Interviewer: The target is a DUF3077 domain-containing protein from Pseudomonas: MSLPKPCQQLSRDLREAAALLKWASIDLLRIAETLLTQGDETGANEIMTMALNYHDMEVKLLSYSDEVGDGKISRAEKQ

The starting binder is a nanobody: EVQLVESGGGLVQAGGSLRLSCAASGFSFSDSVSYWYRQAPGKEREWVAAIALQGLTGYADSVKGRFTISRDNSKNTVYLQMNSLKPEDTAVYYCNVYDLSDRDNVGTYWGQGTQVTVSS

The two are predicted to dock like this:
């Protein structure tokens, strides 16, 4: 069952944004653990918090993409 | 084949404790980042705790000081120790994992959830 083109584009955009957040969160986690091994616990914890917030947003955007695919979220077609 | 199985949920009185387990098969937690999420009725899913590759941990403010995430690589299991439980902790708890053992292919897995109910 194919979605209208605006909905297809919205679903792809949400998944692409989620993918950027996923890889950013992974990079941030690696940085946080490097800071920890250098003895910077405060910096490590700050970056860990940022990475967790990115992961949380990724999870949320993927949920929205699923709702687009299910027809629970839609976008009006362009004229 | 990858599977995550949560267990340890149940009914407990306020002030009590529970220990949740997330056992993995098909990959190793030693090269992973693990998260606990929860979802209460009528609310959005929210993260609770995380443990990174080298053991750095993080917690949501609502559970700091009460919950502890840990990992036992010999049992390939991640735990959530929940102390001083409150009725607002009532939710389905989910295990979520990034498997980073393959640099080019990040595995992303969710468990099916375990119910925790805290009565007053």
């Amino acid at each position: 069952m194919s979605l209208p083109k605006p909905c297809q584009q919205l679903s792809r955009d949400l998944r692409e944004a989620a993918a950027l957040l996923k890889w950013a969160s992974i990079d941030l986690l690696r940085i946080a653990e490097t800071l920890l091994t250098q003895g910077d616990e405060t910096g490590a914890n700050e970056i860990m918090t940022m990475a967790l917030n990115y992961h949380d947003m990724e999870v949320k955007l993927l949920s929205y993409s699923d709702e687009v695919g299910d027809g629970k979220i839609s976008r009006a077609e362009k004229q | 084949e990858v599977q995550l199985v949560e267990s340890g949920g149940g009914l407990v009185q306020a002030g009590g404790s529970l220990r949740l387990s997330c056992a993995a098969s098909g990959f190793s937690f030693s090269d992973s980042v693990s998260y606990w999420y929860r979802q209460a009725p009528g609310k959005e899913r929210e993260w609770v705790a995380a443990i990174a590759l080298q053991g750095l941990t993080g917690y949501a403010d609502s559970v700091k000081g009460r919950f502890t995430i840990s990992r036992d690589n010999s049992k390939n299991t991640v735990y959530l120790q929940m102390n001083s439980l409150k009725p607002e902790d009532t939710a389905v708890y989910y295990c979520n994992v990034y498997d980073l053992s393959d640099r080019d292919n990040v595995g992303t897995y969710w468990g099916q959830g375990t119910q925790v109910t805290v009565s007053s």

Where do they meet?

Designer: On a helical surface, where the target's Ile26, Leu29, Met48 and Leu52 offer hydrophobic packing and its Lys22, Glu33 and His55 offer hydrogen bonds. All structures and outcomes here are computed, not measured. Numbering is sequential along each chain, with no antibody scheme. Each variant is compared with the parent, the best design so far, and substitutions are always in the binder.

Interviewer: What does phenylalanine in place of Val33, in CDR1, do?

Designer: Predicted binding is about the same. The ring keeps valine's contact with target Leu29 and reaches Ile26, but binder Tyr37 loses its hydrogen bond to target His55. The parent stays.

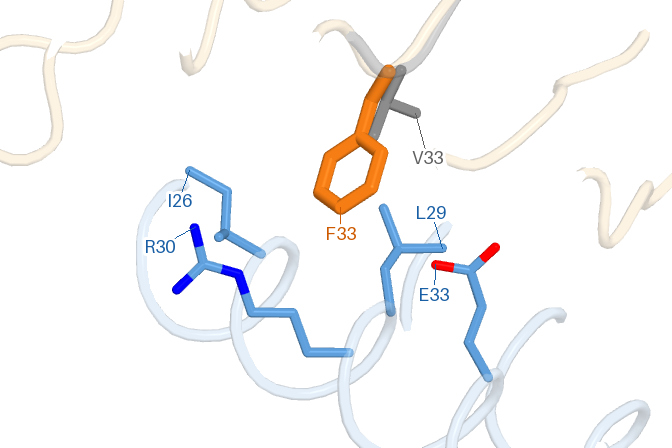
Phenylalanine in place of Val33 near target Ile26 and Leu29, with the old side chain gray, the new one orange and target residues blue. Here and below, any dashes link polar atoms that lie close in one sampled model; a bond that most other predictions lack is treated as absent in the text.

Interviewer: And arginine in place of Gln54 in CDR2, with proline in place of Arg103 in CDR3?

Designer: The variant is neither a better nor a poorer predicted binder, so the parent stands. Arg54 keeps the backbone hydrogen bond to target Glu33 and adds bonds to that residue's backbone and to Thr34, without evident benefit. Either residue at 103 only grazes target Trp23.

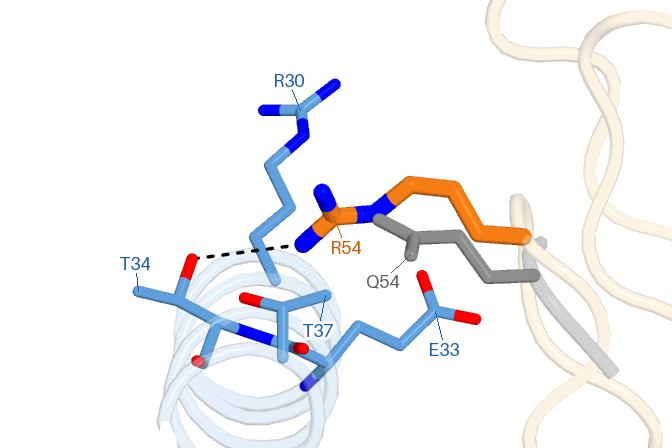
Arginine in place of Gln54, with target Glu33 and Thr34.

Interviewer: Arginine in place of Val106, in CDR3?

Designer: That is a poorer predicted binder. Valine packs against target Lys22, Trp23 and Ile26, whereas arginine makes only a backbone hydrogen bond to Lys22, and binder Thr108 loses its bond to that lysine. A compact hydrophobic group probably suits this patch better than a long, positive one.

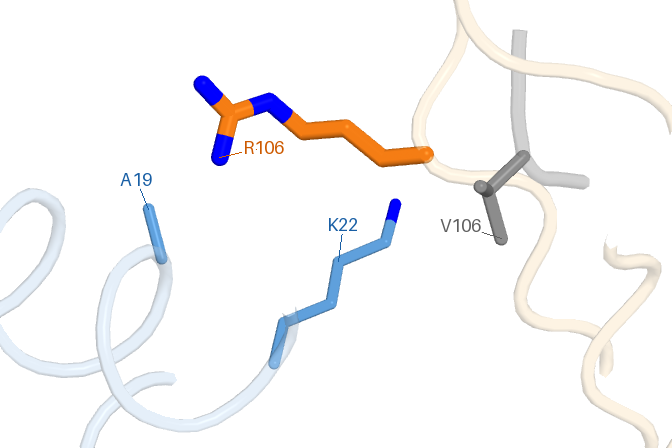
Arginine in place of Val106 near target Ala19 and Lys22, with the old binder laid onto the new pose.

Interviewer: What about valine in place of Tyr35, in CDR1?

Designer: It makes a poorer predicted binder. Tyrosine spans target Leu52 and His55, while valine reaches only Leu52. New polar contacts elsewhere apparently cannot make up for the ring.

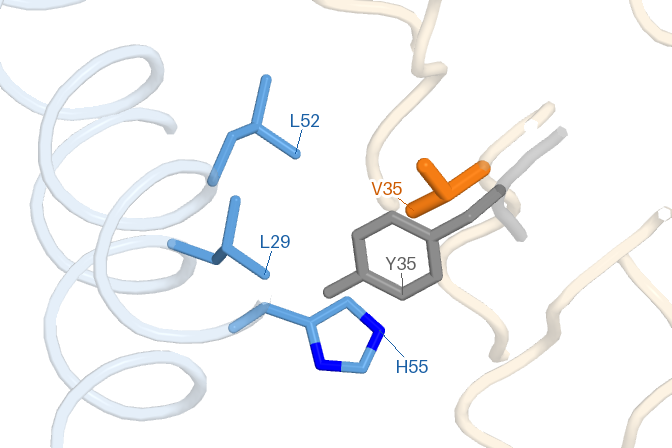
Valine in place of Tyr35, with target Leu52 and His55.

Interviewer: Leucine in place of Gln54?

Designer: Predicted binding hardly changes, and the parent stays. Leucine keeps both the packing and the backbone hydrogen bond with target Glu33. That bond needs no particular side chain, which may explain the tolerance here.

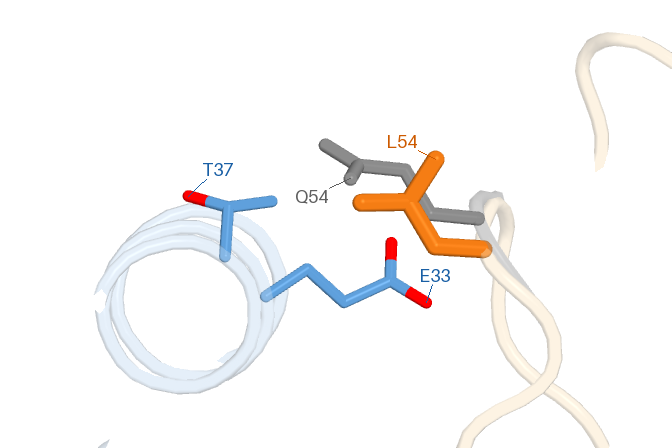
Leucine in place of Gln54, with target Glu33 and Thr37.

Interviewer: Asparagine in place of Tyr35?

Designer: This is a far poorer predicted binder. No reliable pose emerges, so there are no new contacts to read. Presumably a short, polar side chain cannot replace the ring's packing on target Leu52 and His55.

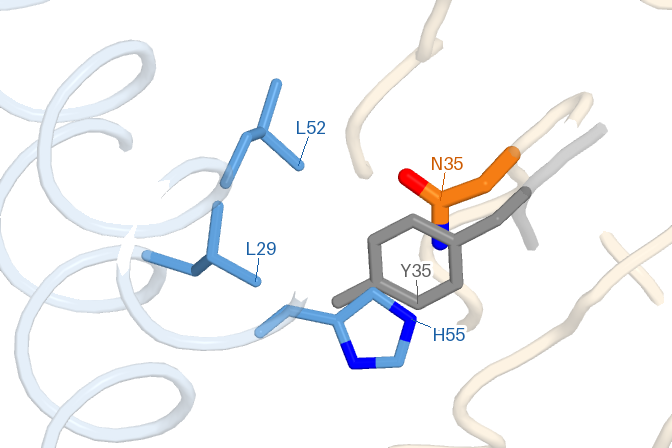
Asparagine in place of Tyr35, with target Leu52 and His55.

Interviewer: Suppose phenylalanine in place of Val33 comes with leucine in place of Ala52, in CDR2?

Designer: The pair gives a better predicted binder and becomes the parent. Binder Leu52 keeps alanine's contacts with target Glu33 and Met48 and extends to Leu29, which binder Phe33 also touches. Since phenylalanine alone made no difference, the gain probably comes from leucine filling hydrophobic space, by itself or together with the ring.

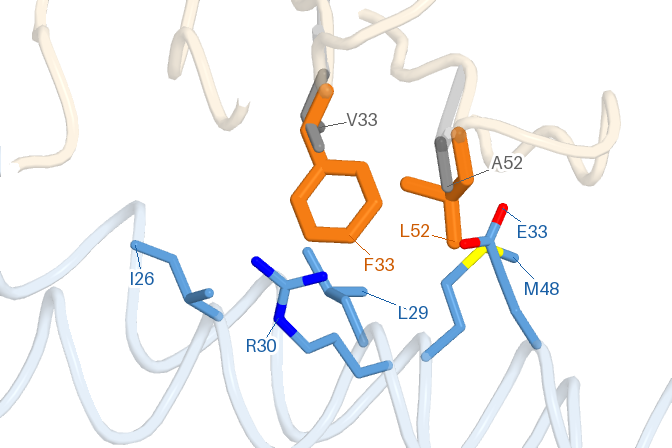
Leucine in place of Ala52 and phenylalanine in place of Val33, with target Ile26, Leu29, Glu33 and Met48.

Interviewer: Isoleucine in place of Asn96, in CDR3?

Designer: The result is a far poorer predicted binder. Asparagine donates or accepts a hydrogen bond with target His55, while isoleucine can only lean against it. The pose shifts, and binder Tyr35 and Tyr37 both lose their packing on that histidine. The bond may help hold the nanobody in position.

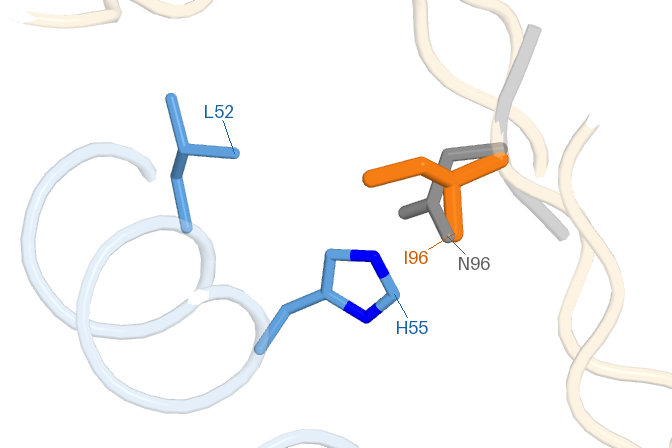
Isoleucine in place of Asn96 near target Leu52 and His55, with the old binder laid onto the new pose.

Interviewer: Glutamate in place of Tyr98, also in CDR3?

Designer: That variant is a poorer predicted binder. Tyrosine packs against target Lys22, Ile26, His55 and Glu58, and hydrogen-bonds to the last two. Glutamate keeps only the Ile26 contact and puts a negative charge beside Glu58, so lost packing and repulsion may both contribute.

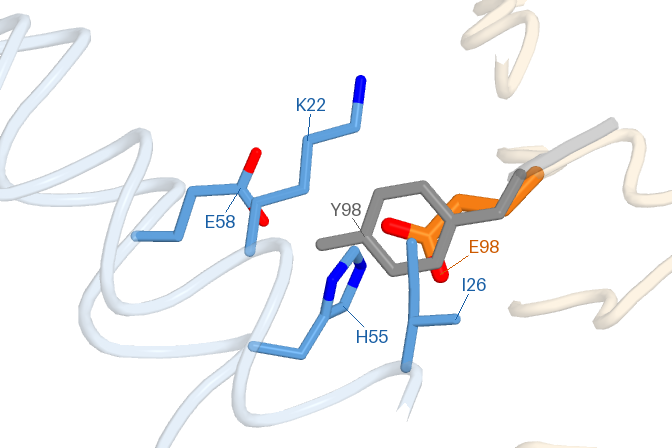
Glutamate in place of Tyr98, with target Lys22, Ile26, His55 and Glu58.

Interviewer: In CDR2, valine in place of Gly55 with arginine in place of Leu56?

Designer: Together they make a far poorer predicted binder, with no dependable pose. In the parent, glycine skims target Glu33, and leucine rests on Leu36, Ala44 and Met48. Valine might strain the loop, or arginine might bring charge onto a hydrophobic patch, but the two cannot be separated.

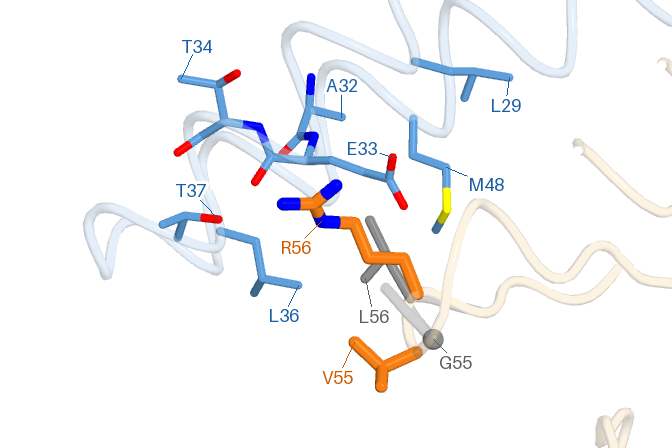
Arginine in place of Leu56 and valine in place of Gly55 near target Glu33, Leu36 and Met48, with the variant laid onto the earlier design's pose.

Interviewer: Valine in place of Leu100, in CDR3?

Designer: It is a better predicted binder, and the new parent. Leucine packs on target Ile26, whereas valine just brushes Ile26 and Arg30, so local contacts don't explain the gain. Binder Gln54 gains hydrogen bonds to target Glu33, suggesting that less bulk may let the nanobody settle differently.

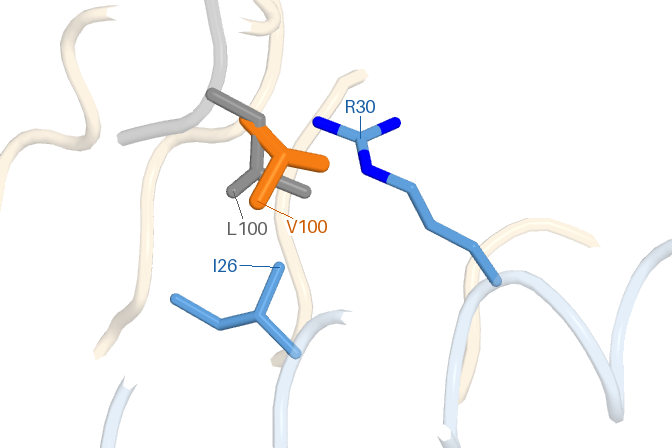
Valine in place of Leu100, with target Ile26 and Arg30.

Interviewer: Tyrosine in place of Phe33, with glutamine in place of Asn96?

Designer: Predicted binding stays level, so neither is kept. Both substitutions preserve the chemistry: the ring still lies against target Leu29 and Glu33, and the amide still hydrogen-bonds to His55.

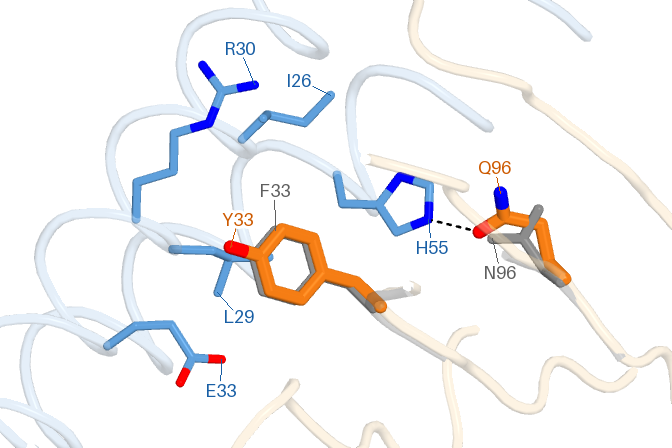
Tyrosine in place of Phe33 and glutamine in place of Asn96, with target Leu29, Glu33 and His55.

Interviewer: Tyrosine in place of Val100?

Designer: Here we get a far poorer predicted binder. Where valine hardly touches, tyrosine packs on target Ile26 and Arg30 and hydrogen-bonds to the arginine. Yet in CDR2, Gln54 loses its bond to the backbone of target Glu33, and Leu56 loses contact with target Glu41. Bulk here may disturb the fit elsewhere.

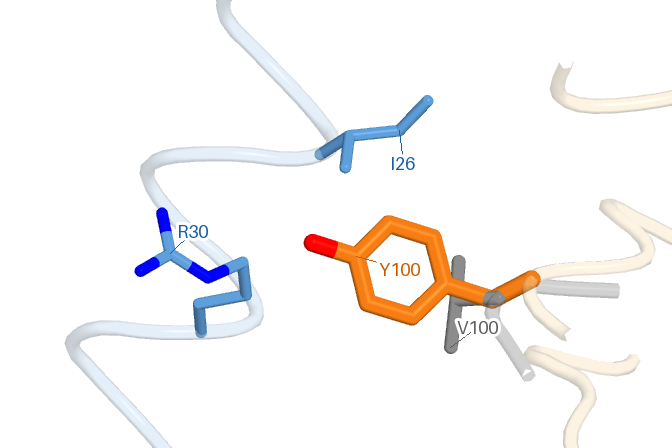
Tyrosine in place of Val100, with target Ile26 and Arg30.

Interviewer: Glutamine in place of Gly58, in CDR2?

Designer: This makes a better predicted binder and is carried forward. Glycine scarcely reaches target Met48. Glutamine packs against target Met48 and Leu52, while its amide hydrogen-bonds to Thr49 and to both the side chain and backbone of Asn45. That likely outweighs the salt bridge lost between binder Glu44 and target Lys60.

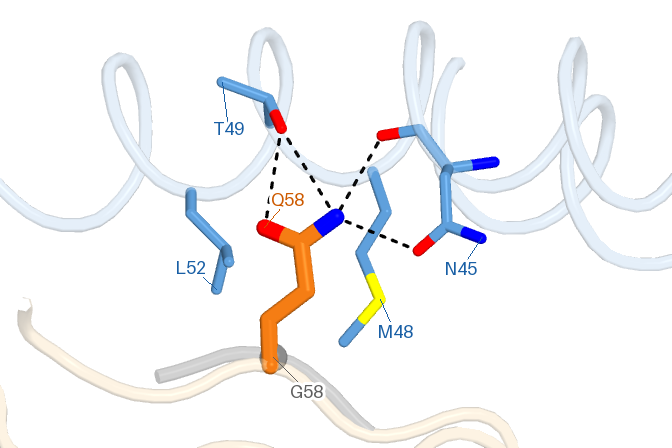
Glutamine in place of Gly58, with target Asn45, Met48, Thr49 and Leu52.

Interviewer: Histidine in place of both Leu52 and Asn96?

Designer: The variant is a far poorer predicted binder. Binder His52 still touches target Glu33 and Met48 but loses Leu29, and neighbouring Gln54 loses hydrogen bonds. Binder His96 keeps the bond to target His55 and adds packing. Lost hydrophobic contact or crowding could be responsible, and neither substitution is isolated.

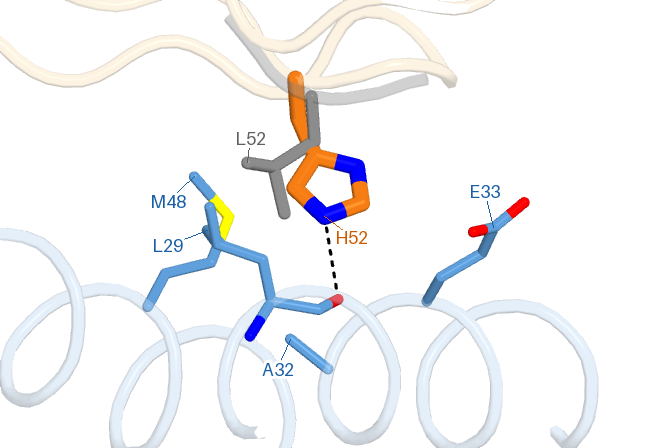
Histidine in place of Leu52, with target Leu29, Glu33 and Met48.

Interviewer: Leucine in place of Tyr35, with methionine in place of Leu56?

Designer: That pair yields a far poorer predicted binder. Binder Leu35 holds target His55 but lets go of target Leu52, while Met56 keeps leucine's contacts except for target Glu41. Losing the ring fits the earlier results at 35, though methionine may share the blame.

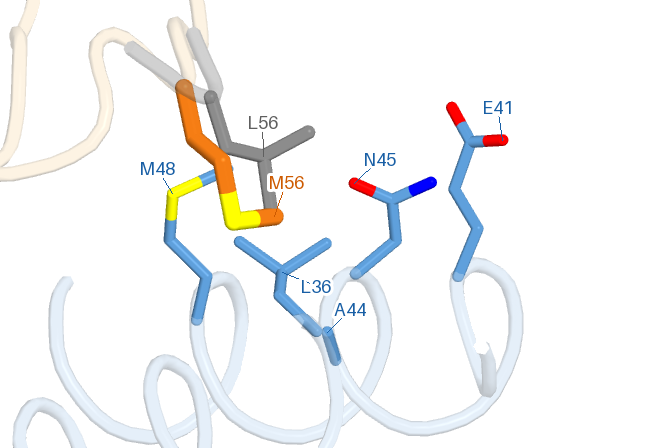
Methionine in place of Leu56, with target Leu36, Glu41 and Met48.

Interviewer: Which design comes out best overall?

Designer: The one carrying Phe33, Leu52, Gln58 and Val100. It is a far better predicted binder than the start, with a confidently modelled interface: EVQLVESGGGLVQAGGSLRLSCAASGFSFSDSFSYWYRQAPGKEREWVAAILLQGLTQYADSVKGRFTISRDNSKNTVYLQMNSLKPEDTAVYYCNVYDVSDRDNVGTYWGQGTQVTVSS

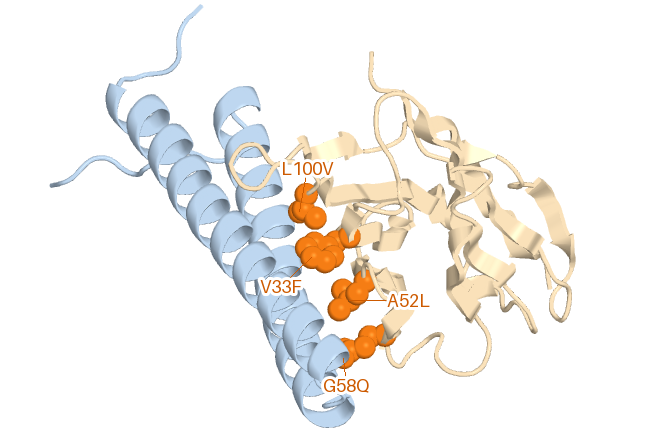
The final complex, with the target pale blue, the binder pale orange and side chains that differ from the start as orange spheres.

Interviewer: So what does this target want from a binder?

Designer: The predictions favor surrounding target His55 with tyrosines at binder positions 35 and 98 and an amide at 96. They favor leucine at 52 beside an aromatic ring at 33 to cover target Leu29, and glutamine at 58 to reach target Asn45 and Thr49. Valine suits 106, and the best design keeps Gly55 and Leu56, although neither was changed alone. Position 54 tolerates varied side chains while its backbone holds target Glu33.

They disfavor smaller residues at 35, isoleucine at 96, negative charge near target Glu58 and arginine at 106. At 100 they favor a small side chain like valine, even though a bulky one touches more of the target.